User: What is the target?

Expert: It is a rhodanese domain-containing protein from Geminocystis sp. NIES-3709, possibly just one domain of it.

User: The binder is a 67-residue minibinder. Where does it sit, given these sequences?

Target: MISINVEELAVILTEENHEIQLIDVREESEAEIVFLPSFKLLPLSQYEQWRNQIKTILNPDLETIVMCHHGIRSANMCQWLISQGFTKVKNVSGGIDAYAIYIDSSISRY

Starting binder: QEEEEYELYIIEDFSPGDFIAEFEMVEDFGEVIEENDDEDLEEQFAEYAEMFLEQMEIYLEYLAENQ

Predicted structure:
């Protein structure tokens, strides 16, 4: 599994490359506190609802970057995506909390 | 000290719904292995299963200590 840090994520966000798929696997209640608008929210706890549609929601051939609060839940998601045939999967090390600390101190931490 | 942070993040971040989903994800990965003869997938599954078991152990120990 490949990881990127939040500095690398910040560069990616400025590039606005629509061929890079950005997913946030936190709960909706967490997203109400803080959310990066370039990401699509796909709550991990709703796996049973979306698992059969993952290759419709996401393109397995495109780069997929996965984030959560501290990078642990998203690491689990990355492993599962690999099992589904995704070939370019990256985890955001430290999650949105690290992003708030090192990149954008104006967003809320919890 | 890093181990303590990791354990804290598991306790703080994972909901019961996350654990249920992850258990199901591990089971689904295991079904992929049974349907495919792919050594690379088997190695990835072993890594994933170990990671999940570690997370579950941390959570269950937390629950036992906080009853």
């Amino acid at each position: 599994m490949i990881s990127i840090n939040v500095e690398e994520l910040a560069v990616i966000l400025t590039e606005e490359n629509h061929e890079i798929q950005l997913i946030d696997v936190r709960e909706e209640s967490e997203a109400e506190i803080v959310f990066l608008p370039s990401f699509k929210l796909l709550p991990l706890s709703q796996y049973e609802q979306w698992r059969n549609q993952i290759k419709t929601i996401l393109n397995p051939d495109l780069e997929t970057i996965v984030m959560c609060h501290h990078g642990i839940r998203s690491a689990n998601m990355c492993q599962w995506l690999i099992s589904q045939g995704f070939t370019k999967v990256k985890n955001v090390s430290g999650g949105i909390d690290a992003y708030a600390i090192y990149i954008d101190s104006s967003i809320s931490r919890y | 000290q890093e181990e303590e942070e990791y354990e804290l993040y598991i306790i703080e971040d994972f909901s019961p719904g996350d654990f249920i989903a992850e258990f199901e994800m591990v089971e689904d990965f295991g079904e992929v292995i049974e349907e495919n003869d792919d050594e690379d997938l088997e190695e990835q599954f072993a890594e994933y299963a170990e990671m999940f078991l570690e997370q579950m152990e941390i959570y269950l120990e937390y629950l036992a200590e906080n009853q």

Expert: Its three helices cover a mostly helical site. The first meets the target's His69, His70, Ile72 and Arg73. The second lies across the target's Leu44, Tyr47, Arg51 and Trp80, and the third along its Asn76 and Gln79. All structures and binding outcomes here come from computer prediction, not measurement.

User: If I mutate the binder's glutamate 12 to serine, does binding go down?

Expert: Yes, it is predicted to drop. Glu12, in the first helix, has no steady target contact. Serine only grazes the target's His70 and Ile72, and the binder settles into a different pose. The contacts offer no clear cause, and the starting design remains the parent sequence.

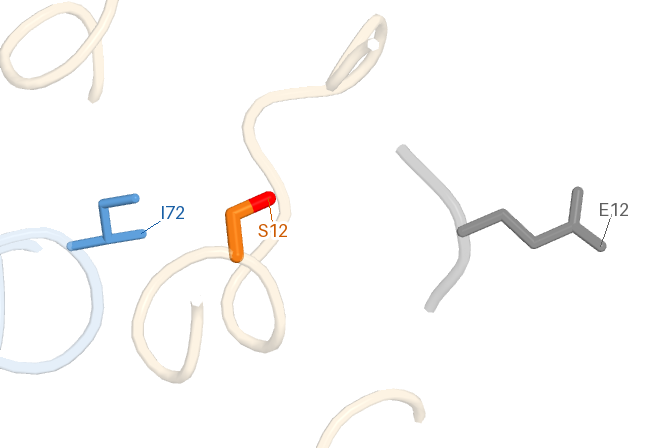
Glutamate 12 to serine near the target's Ile72, with the old binder overlaid on the new pose, the old side chain gray, the new orange and target residues blue. Dashes in these pictures mark polar contacts in a single prediction; the text goes by what most predictions agree on, which may be fewer bonds.

User: What is the net effect of aspartate 18 to threonine with glutamate 24 to aspartate?

Expert: A large predicted loss, with no reliable pose. In the second helix, the parent's Asp18 forms a salt bridge with the target's Arg73, and Glu24 rests on the target's Tyr47. Both new residues favor helices less, which may matter, but their effects cannot be separated.

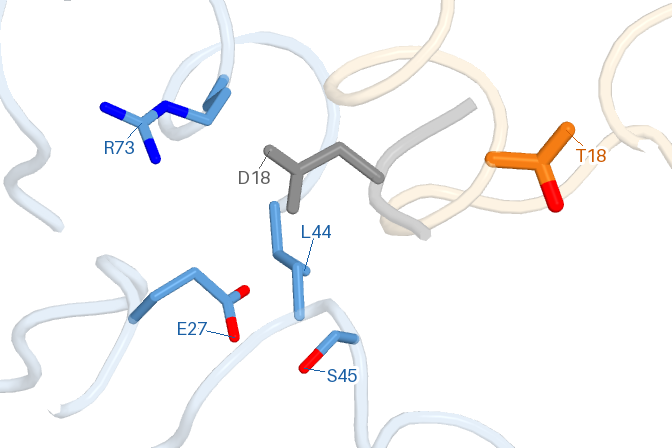
Aspartate 18 to threonine, with the target's Glu27, Leu44, Ser45 and Arg73.

User: Is the mutant with aspartate 13 to glycine and glutamate 24 to phenylalanine a better binder than the parent sequence?

Expert: No, it is predicted to be far poorer, and cannot be placed confidently. Asp13 hydrogen-bonds to the target's His69 and His70, and glycine has no side chain to do so. Phenylalanine might also crowd the target's Tyr47.

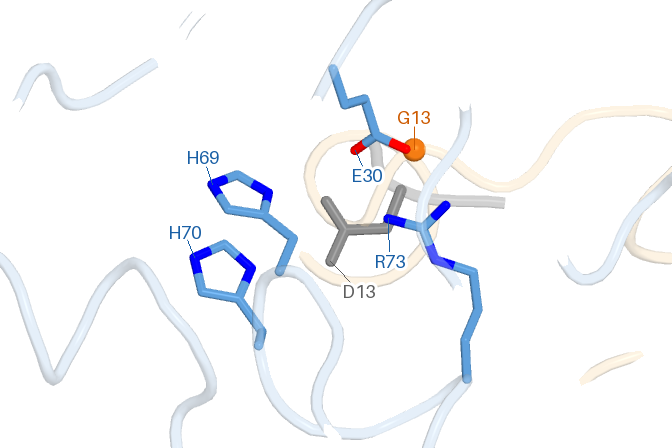
Aspartate 13 to glycine, with the target's Glu30, His69, His70 and Arg73.

User: Does alanine 21 to methionine weaken or strengthen the grip?

Expert: It greatly weakens the predicted grip, leaving no dependable pose. Ala21 presses against the target's Tyr47 from the second helix, probably with too little room for a long side chain.

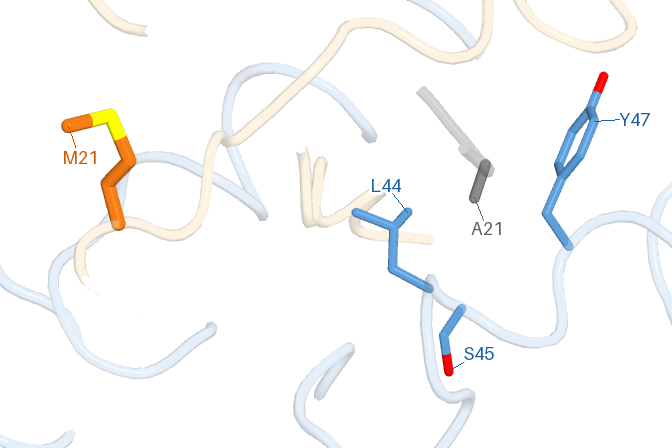
Alanine 21 to methionine on the earlier pose, with the target's Leu44, Ser45 and Tyr47.

User: If I introduce glutamate 24 to alanine and tyrosine 48 to phenylalanine, does binding go down?

Expert: No, predicted binding goes up, and this mutant becomes the parent sequence. Ala24 still touches the target's Tyr47 but no longer holds a negative charge near the target's Glu48. Phe48, in the third helix, keeps the packing against the target's Asn76 and Gln79 without a hydroxyl. Relieved repulsion is a plausible cause, though either mutation could contribute.

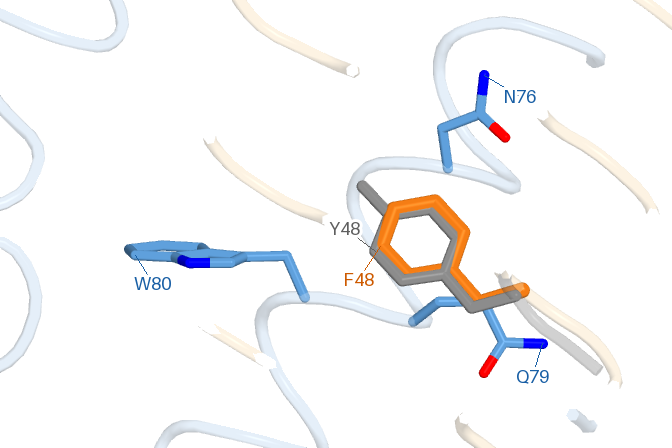
Tyrosine 48 to phenylalanine, with the target's Asn76, Gln79 and Trp80.

User: What is the net effect of aspartate 28 to asparagine with leucine 41 to isoleucine?

Expert: A large computed loss, with the pose uncertain. Asp28, in the second helix, hydrogen-bonds to the target's Tyr47 and forms a salt bridge with its Arg51, which neutral asparagine cannot keep. Leu41 only brushes the target's Ile82 and Ser83, so I suspect the lost charge, without proof.

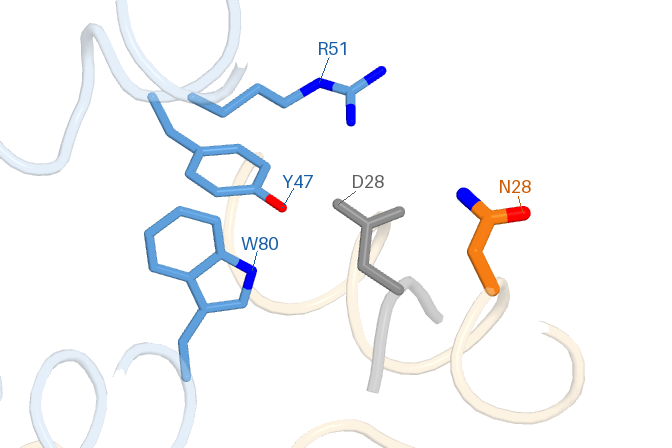
Aspartate 28 to asparagine on the earlier pose, with the target's Tyr47, Arg51 and Trp80.

User: Does aspartate 13 to glutamate make a better binder?

Expert: No, a far poorer one in the predictions. Glutamate forms a salt bridge with the target's Arg73, but loses aspartate's hydrogen bonds to the target's His69 and His70 and a backbone hydrogen bond with Arg73. In this parent, the extra carbon seems to misplace the carboxylate.

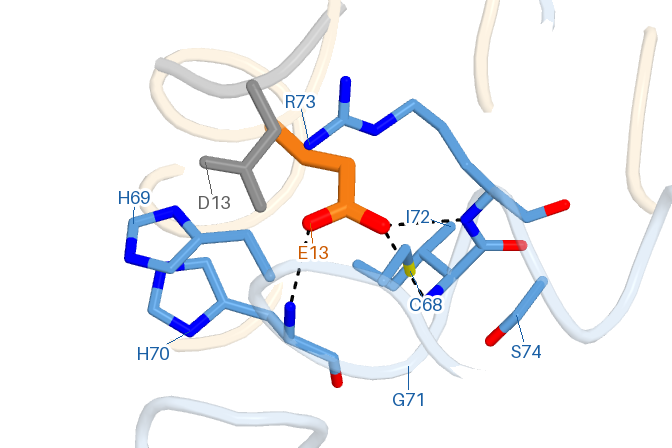
Aspartate 13 to glutamate, with the target's stretch from Cys68 to Ser74.

User: Do tyrosine 9 to histidine and phenylalanine 14 to lysine weaken or strengthen the grip?

Expert: They sharply weaken the modelled grip, and no trustworthy pose emerges. Tyr9, in the first helix, lies against the target's His70 and Ile72, while Phe14, in the following loop, covers the target's Ile72 and Arg73. Lysine would put a positive charge beside that arginine, though the histidine may also hurt.

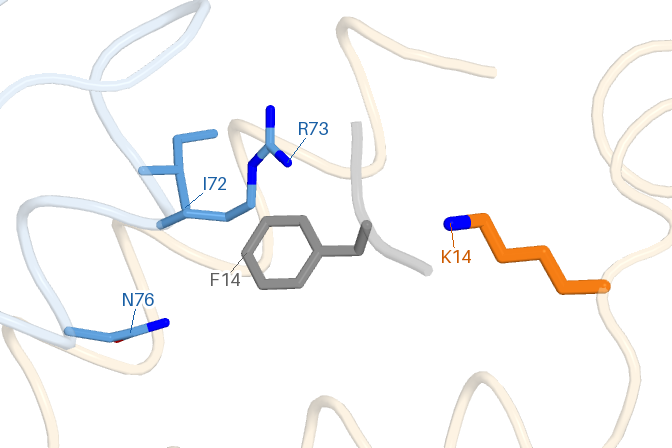
Phenylalanine 14 to lysine on the earlier pose, with the target's Ile72, Arg73 and Asn76.

User: If I introduce glycine 17 to alanine and methionine 56 to alanine, does binding go down?

Expert: No, predicted binding holds about steady, and the parent sequence stays. Either residue at position 17 just skims the target's Ser45, and position 56 makes no lasting contact. The binder's Asp18 loses packing against the target's Leu44 and Arg73, apparently at little cost.

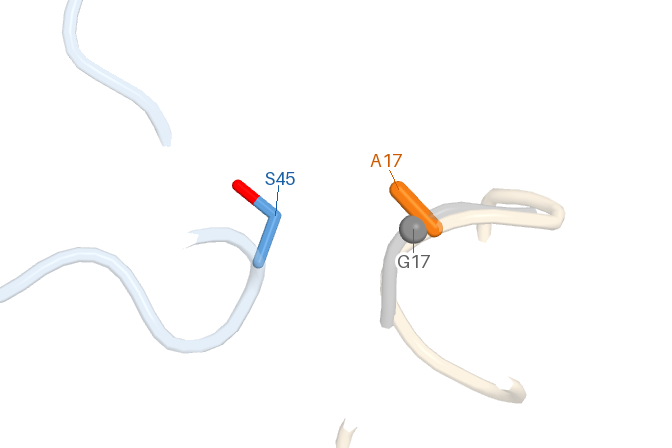
Glycine 17 to alanine, with the target's Ser45.

User: What is the net effect of glutamate 47 to glutamine with phenylalanine 48 to leucine?

Expert: Essentially none is predicted, so neither is kept. Gln47 turns a glancing contact with the target's Gln79 into a hydrogen bond, and Leu48 packs against the target's Asn76 and Gln79 as phenylalanine does. An aromatic ring seems dispensable here, and an added hydrogen bond does not guarantee a gain.

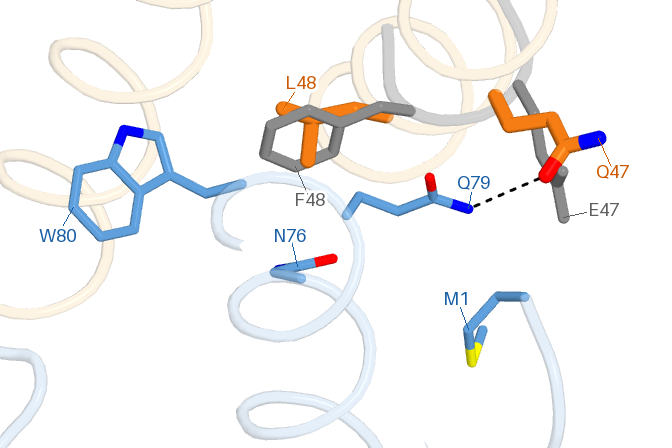
Phenylalanine 48 to leucine and glutamate 47 to glutamine, with the target's Asn76, Gln79 and Trp80.

User: Is the mutant with tyrosine 9 to leucine and aspartate 28 to valine a better binder?

Expert: No, it is expected to be much poorer. Leu9 keeps tyrosine's contacts with the target's His70 and Ile72, though the binder's Asp13 loses its hydrogen bond to that histidine. Val28 gives up both the hydrogen bond to the target's Tyr47 and the salt bridge to its Arg51. Suspicion again falls on losing Asp28, but it is not isolated.

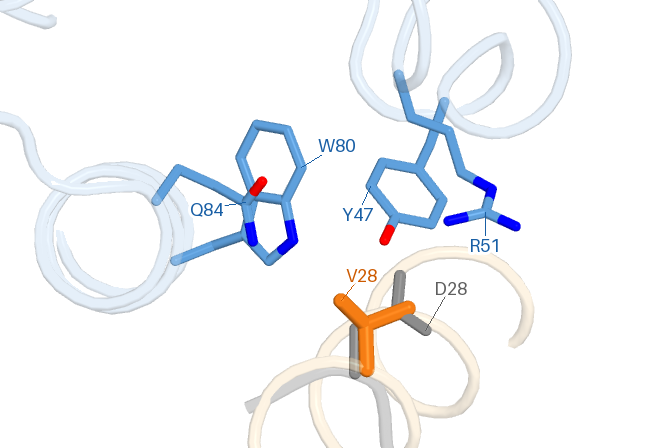
Aspartate 28 to valine, with the target's Tyr47, Arg51, Trp80 and Gln84.

User: Do tyrosine 9 to glutamate and isoleucine 10 to valine weaken or strengthen the grip?

Expert: They weaken it greatly in the predictions. Glu9 still touches the target's His70 and Ile72, and Val10 still meets that isoleucine. However, the binder's Asp13 trades its hydrogen bonds to the target's His69 and His70 for bonds to the backbone of His70 and Ile72. That rearrangement may be costly, whichever mutation causes it.

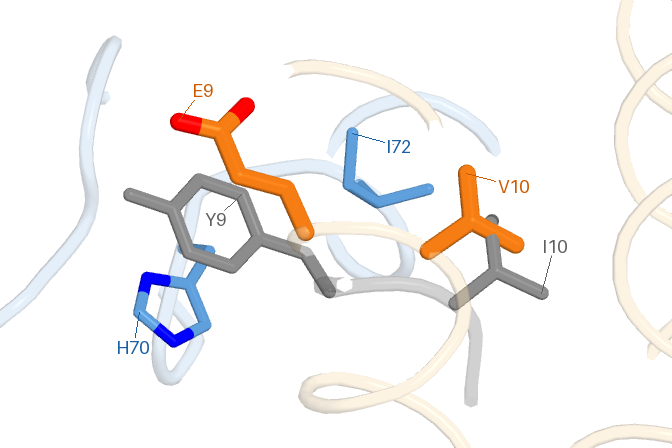
Tyrosine 9 to glutamate and isoleucine 10 to valine, with the target's His70 and Ile72.

User: If I introduce leucine 8 to arginine and aspartate 18 to valine, does binding go down?

Expert: No, computed binding rises, making this the parent sequence. Neither residue at position 8 contacts the target steadily. Val18 gives up the salt bridge to the target's Arg73 but still packs against it, and removes a negative charge near the target's Glu27. That relief may outweigh the lost bridge, although Arg8 could also help by making a very acidic binder less negative.

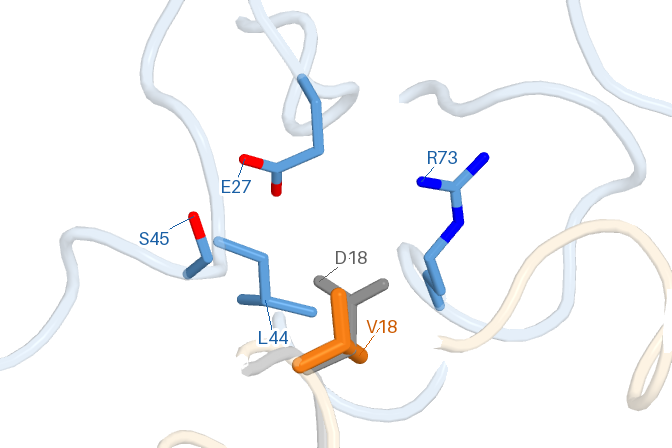
Aspartate 18 to valine, with the target's Glu27, Leu44, Ser45 and Arg73.

User: What is the net effect of alanine 21 to valine with phenylalanine 48 to histidine?

Expert: A large predicted loss, without a credible pose. Valine adds bulk where Ala21 meets the target's Tyr47, recalling methionine there. Histidine puts a polar ring where Phe48 lies against the target's Asn76 and Gln79. Either could be responsible.

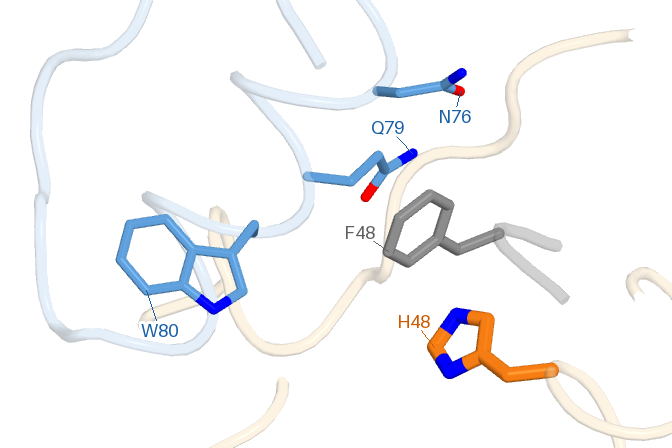
Phenylalanine 48 to histidine on the earlier pose, with the target's Asn76, Gln79 and Trp80.

User: Does tyrosine 9 to aspartate make a better binder?

Expert: Yes, it is predicted to bind better, and becomes the parent sequence. Asp9 gives up tyrosine's contact with the target's Ile72 but hydrogen-bonds to its His70. The binder's Asp13 keeps its histidine bonds and swaps a backbone hydrogen bond with the target's Arg73 for a salt bridge. The short acid may fit better than the earlier glutamate, though that came with another mutation in another parent.

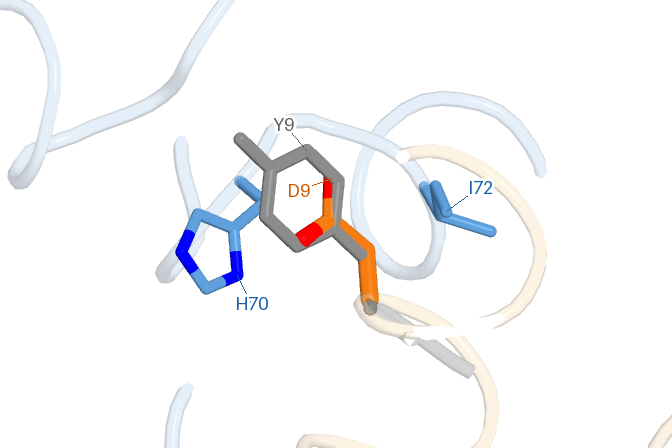
Tyrosine 9 to aspartate, with the target's His70 and Ile72.

User: Does glycine 17 to glutamate weaken or strengthen the grip?

Expert: It weakens the predicted grip. Like glycine, glutamate scarcely reaches the target's Ser45, but the binder's Asp13 loses its salt bridge to the target's Arg73, and Val18 and Met25 lose packing against the target's Glu27 and Met77, respectively. Since alanine seemed tolerated, length or charge may be unsettling the neighbors.

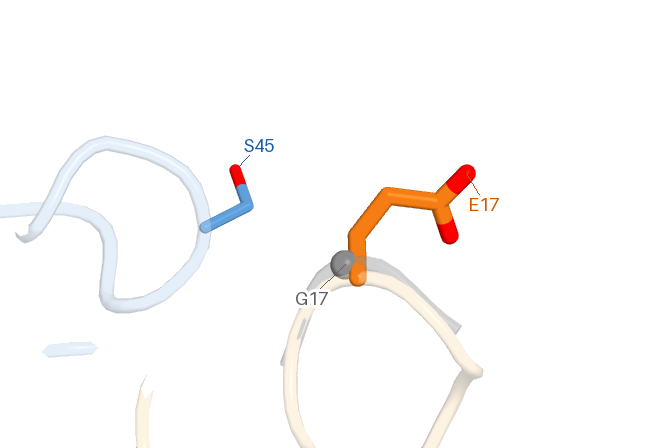
Glycine 17 to glutamate, with the target's Ser45.

User: If I introduce aspartate 13 to glutamate in this parent sequence, does binding go down?

Expert: No, modelled binding holds about steady, and Asp13 stays. Glutamate keeps the salt bridge to the target's Arg73 and replaces the histidine bonds with hydrogen bonds to the target's backbone from His70 to Arg73. These may compensate, as they were absent when the same mutation fared badly in an earlier parent.

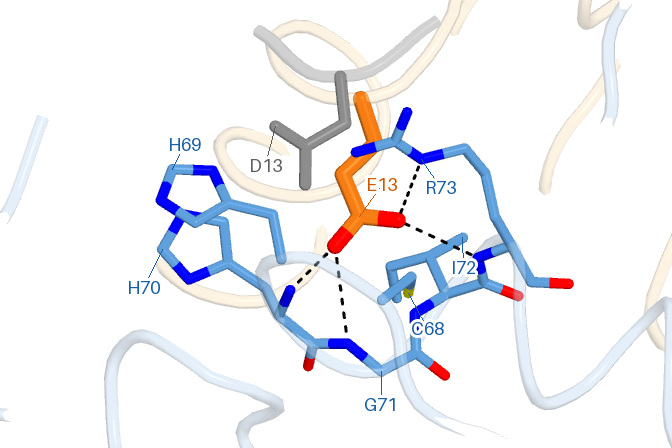
Aspartate 13 to glutamate, with the target's Cys68 through Arg73.

User: What is the net effect of aspartate 13 to glutamate with glutamine 44 to asparagine?

Expert: A net predicted loss. Glu13 makes the same contacts as it does alone, which points to Asn44, at least in this combination. Asparagine sits more firmly against the target's Ile82 than glutamine does, but the binder's distant Phe14 loses contact with the target's Ile72. How these are linked is unclear.

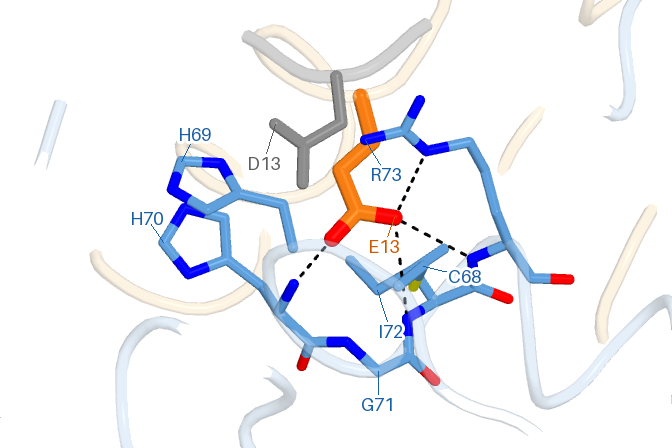
Aspartate 13 to glutamate in the double mutant, with the target's Cys68 through Arg73.

User: Which design is best overall?

Expert: The one carrying leucine 8 to arginine, tyrosine 9 to aspartate, aspartate 18 to valine, glutamate 24 to alanine and tyrosine 48 to phenylalanine. It is predicted to bind far better than the start, with a confidently modelled interface.

Final binder: QEEEEYERDIIEDFSPGVFIAEFAMVEDFGEVIEENDDEDLEEQFAEFAEMFLEQMEIYLEYLAENQ

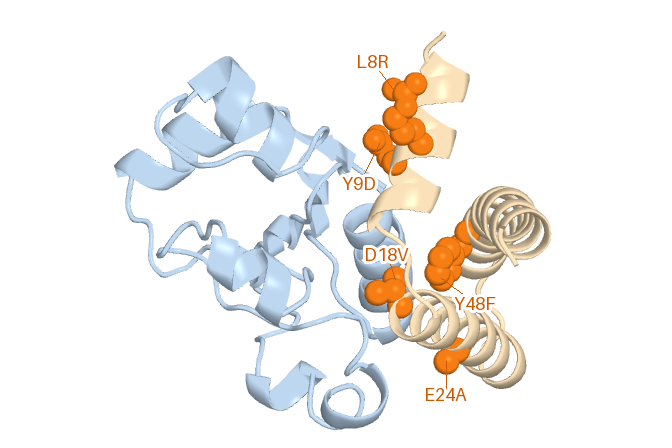
The final complex, with the target pale blue, the binder pale orange and side chains that differ from the start as orange spheres.

User: What does this target want from a binder?

Expert: The predictions favor acids with polar partners: the binder's Asp9 at the target's His70, Asp13 at its His69, His70 and Arg73, and Asp28 at its Tyr47 and Arg51. They favor a small Ala21 against the target's Tyr47 and, judging from paired mutations, nonpolar residues at binder positions 18, 24 and 48.

The binder's Tyr6, Ile10 and Phe14 cover the target's Ile72, Met25 packs among its Leu44, Tyr47, Met77 and Trp80, and Glu22 and Gln55 hydrogen-bond to its Asn76. None of these is mutated alone, so their importance is inferred mainly from contacts.

The predictions argue against bulk at binder position 21, glutamate at 17 and serine at 12. Less certainly, they disfavor removing the acid at 13 or 28, lysine at 14, and acids beside the target's Glu27 and Glu48.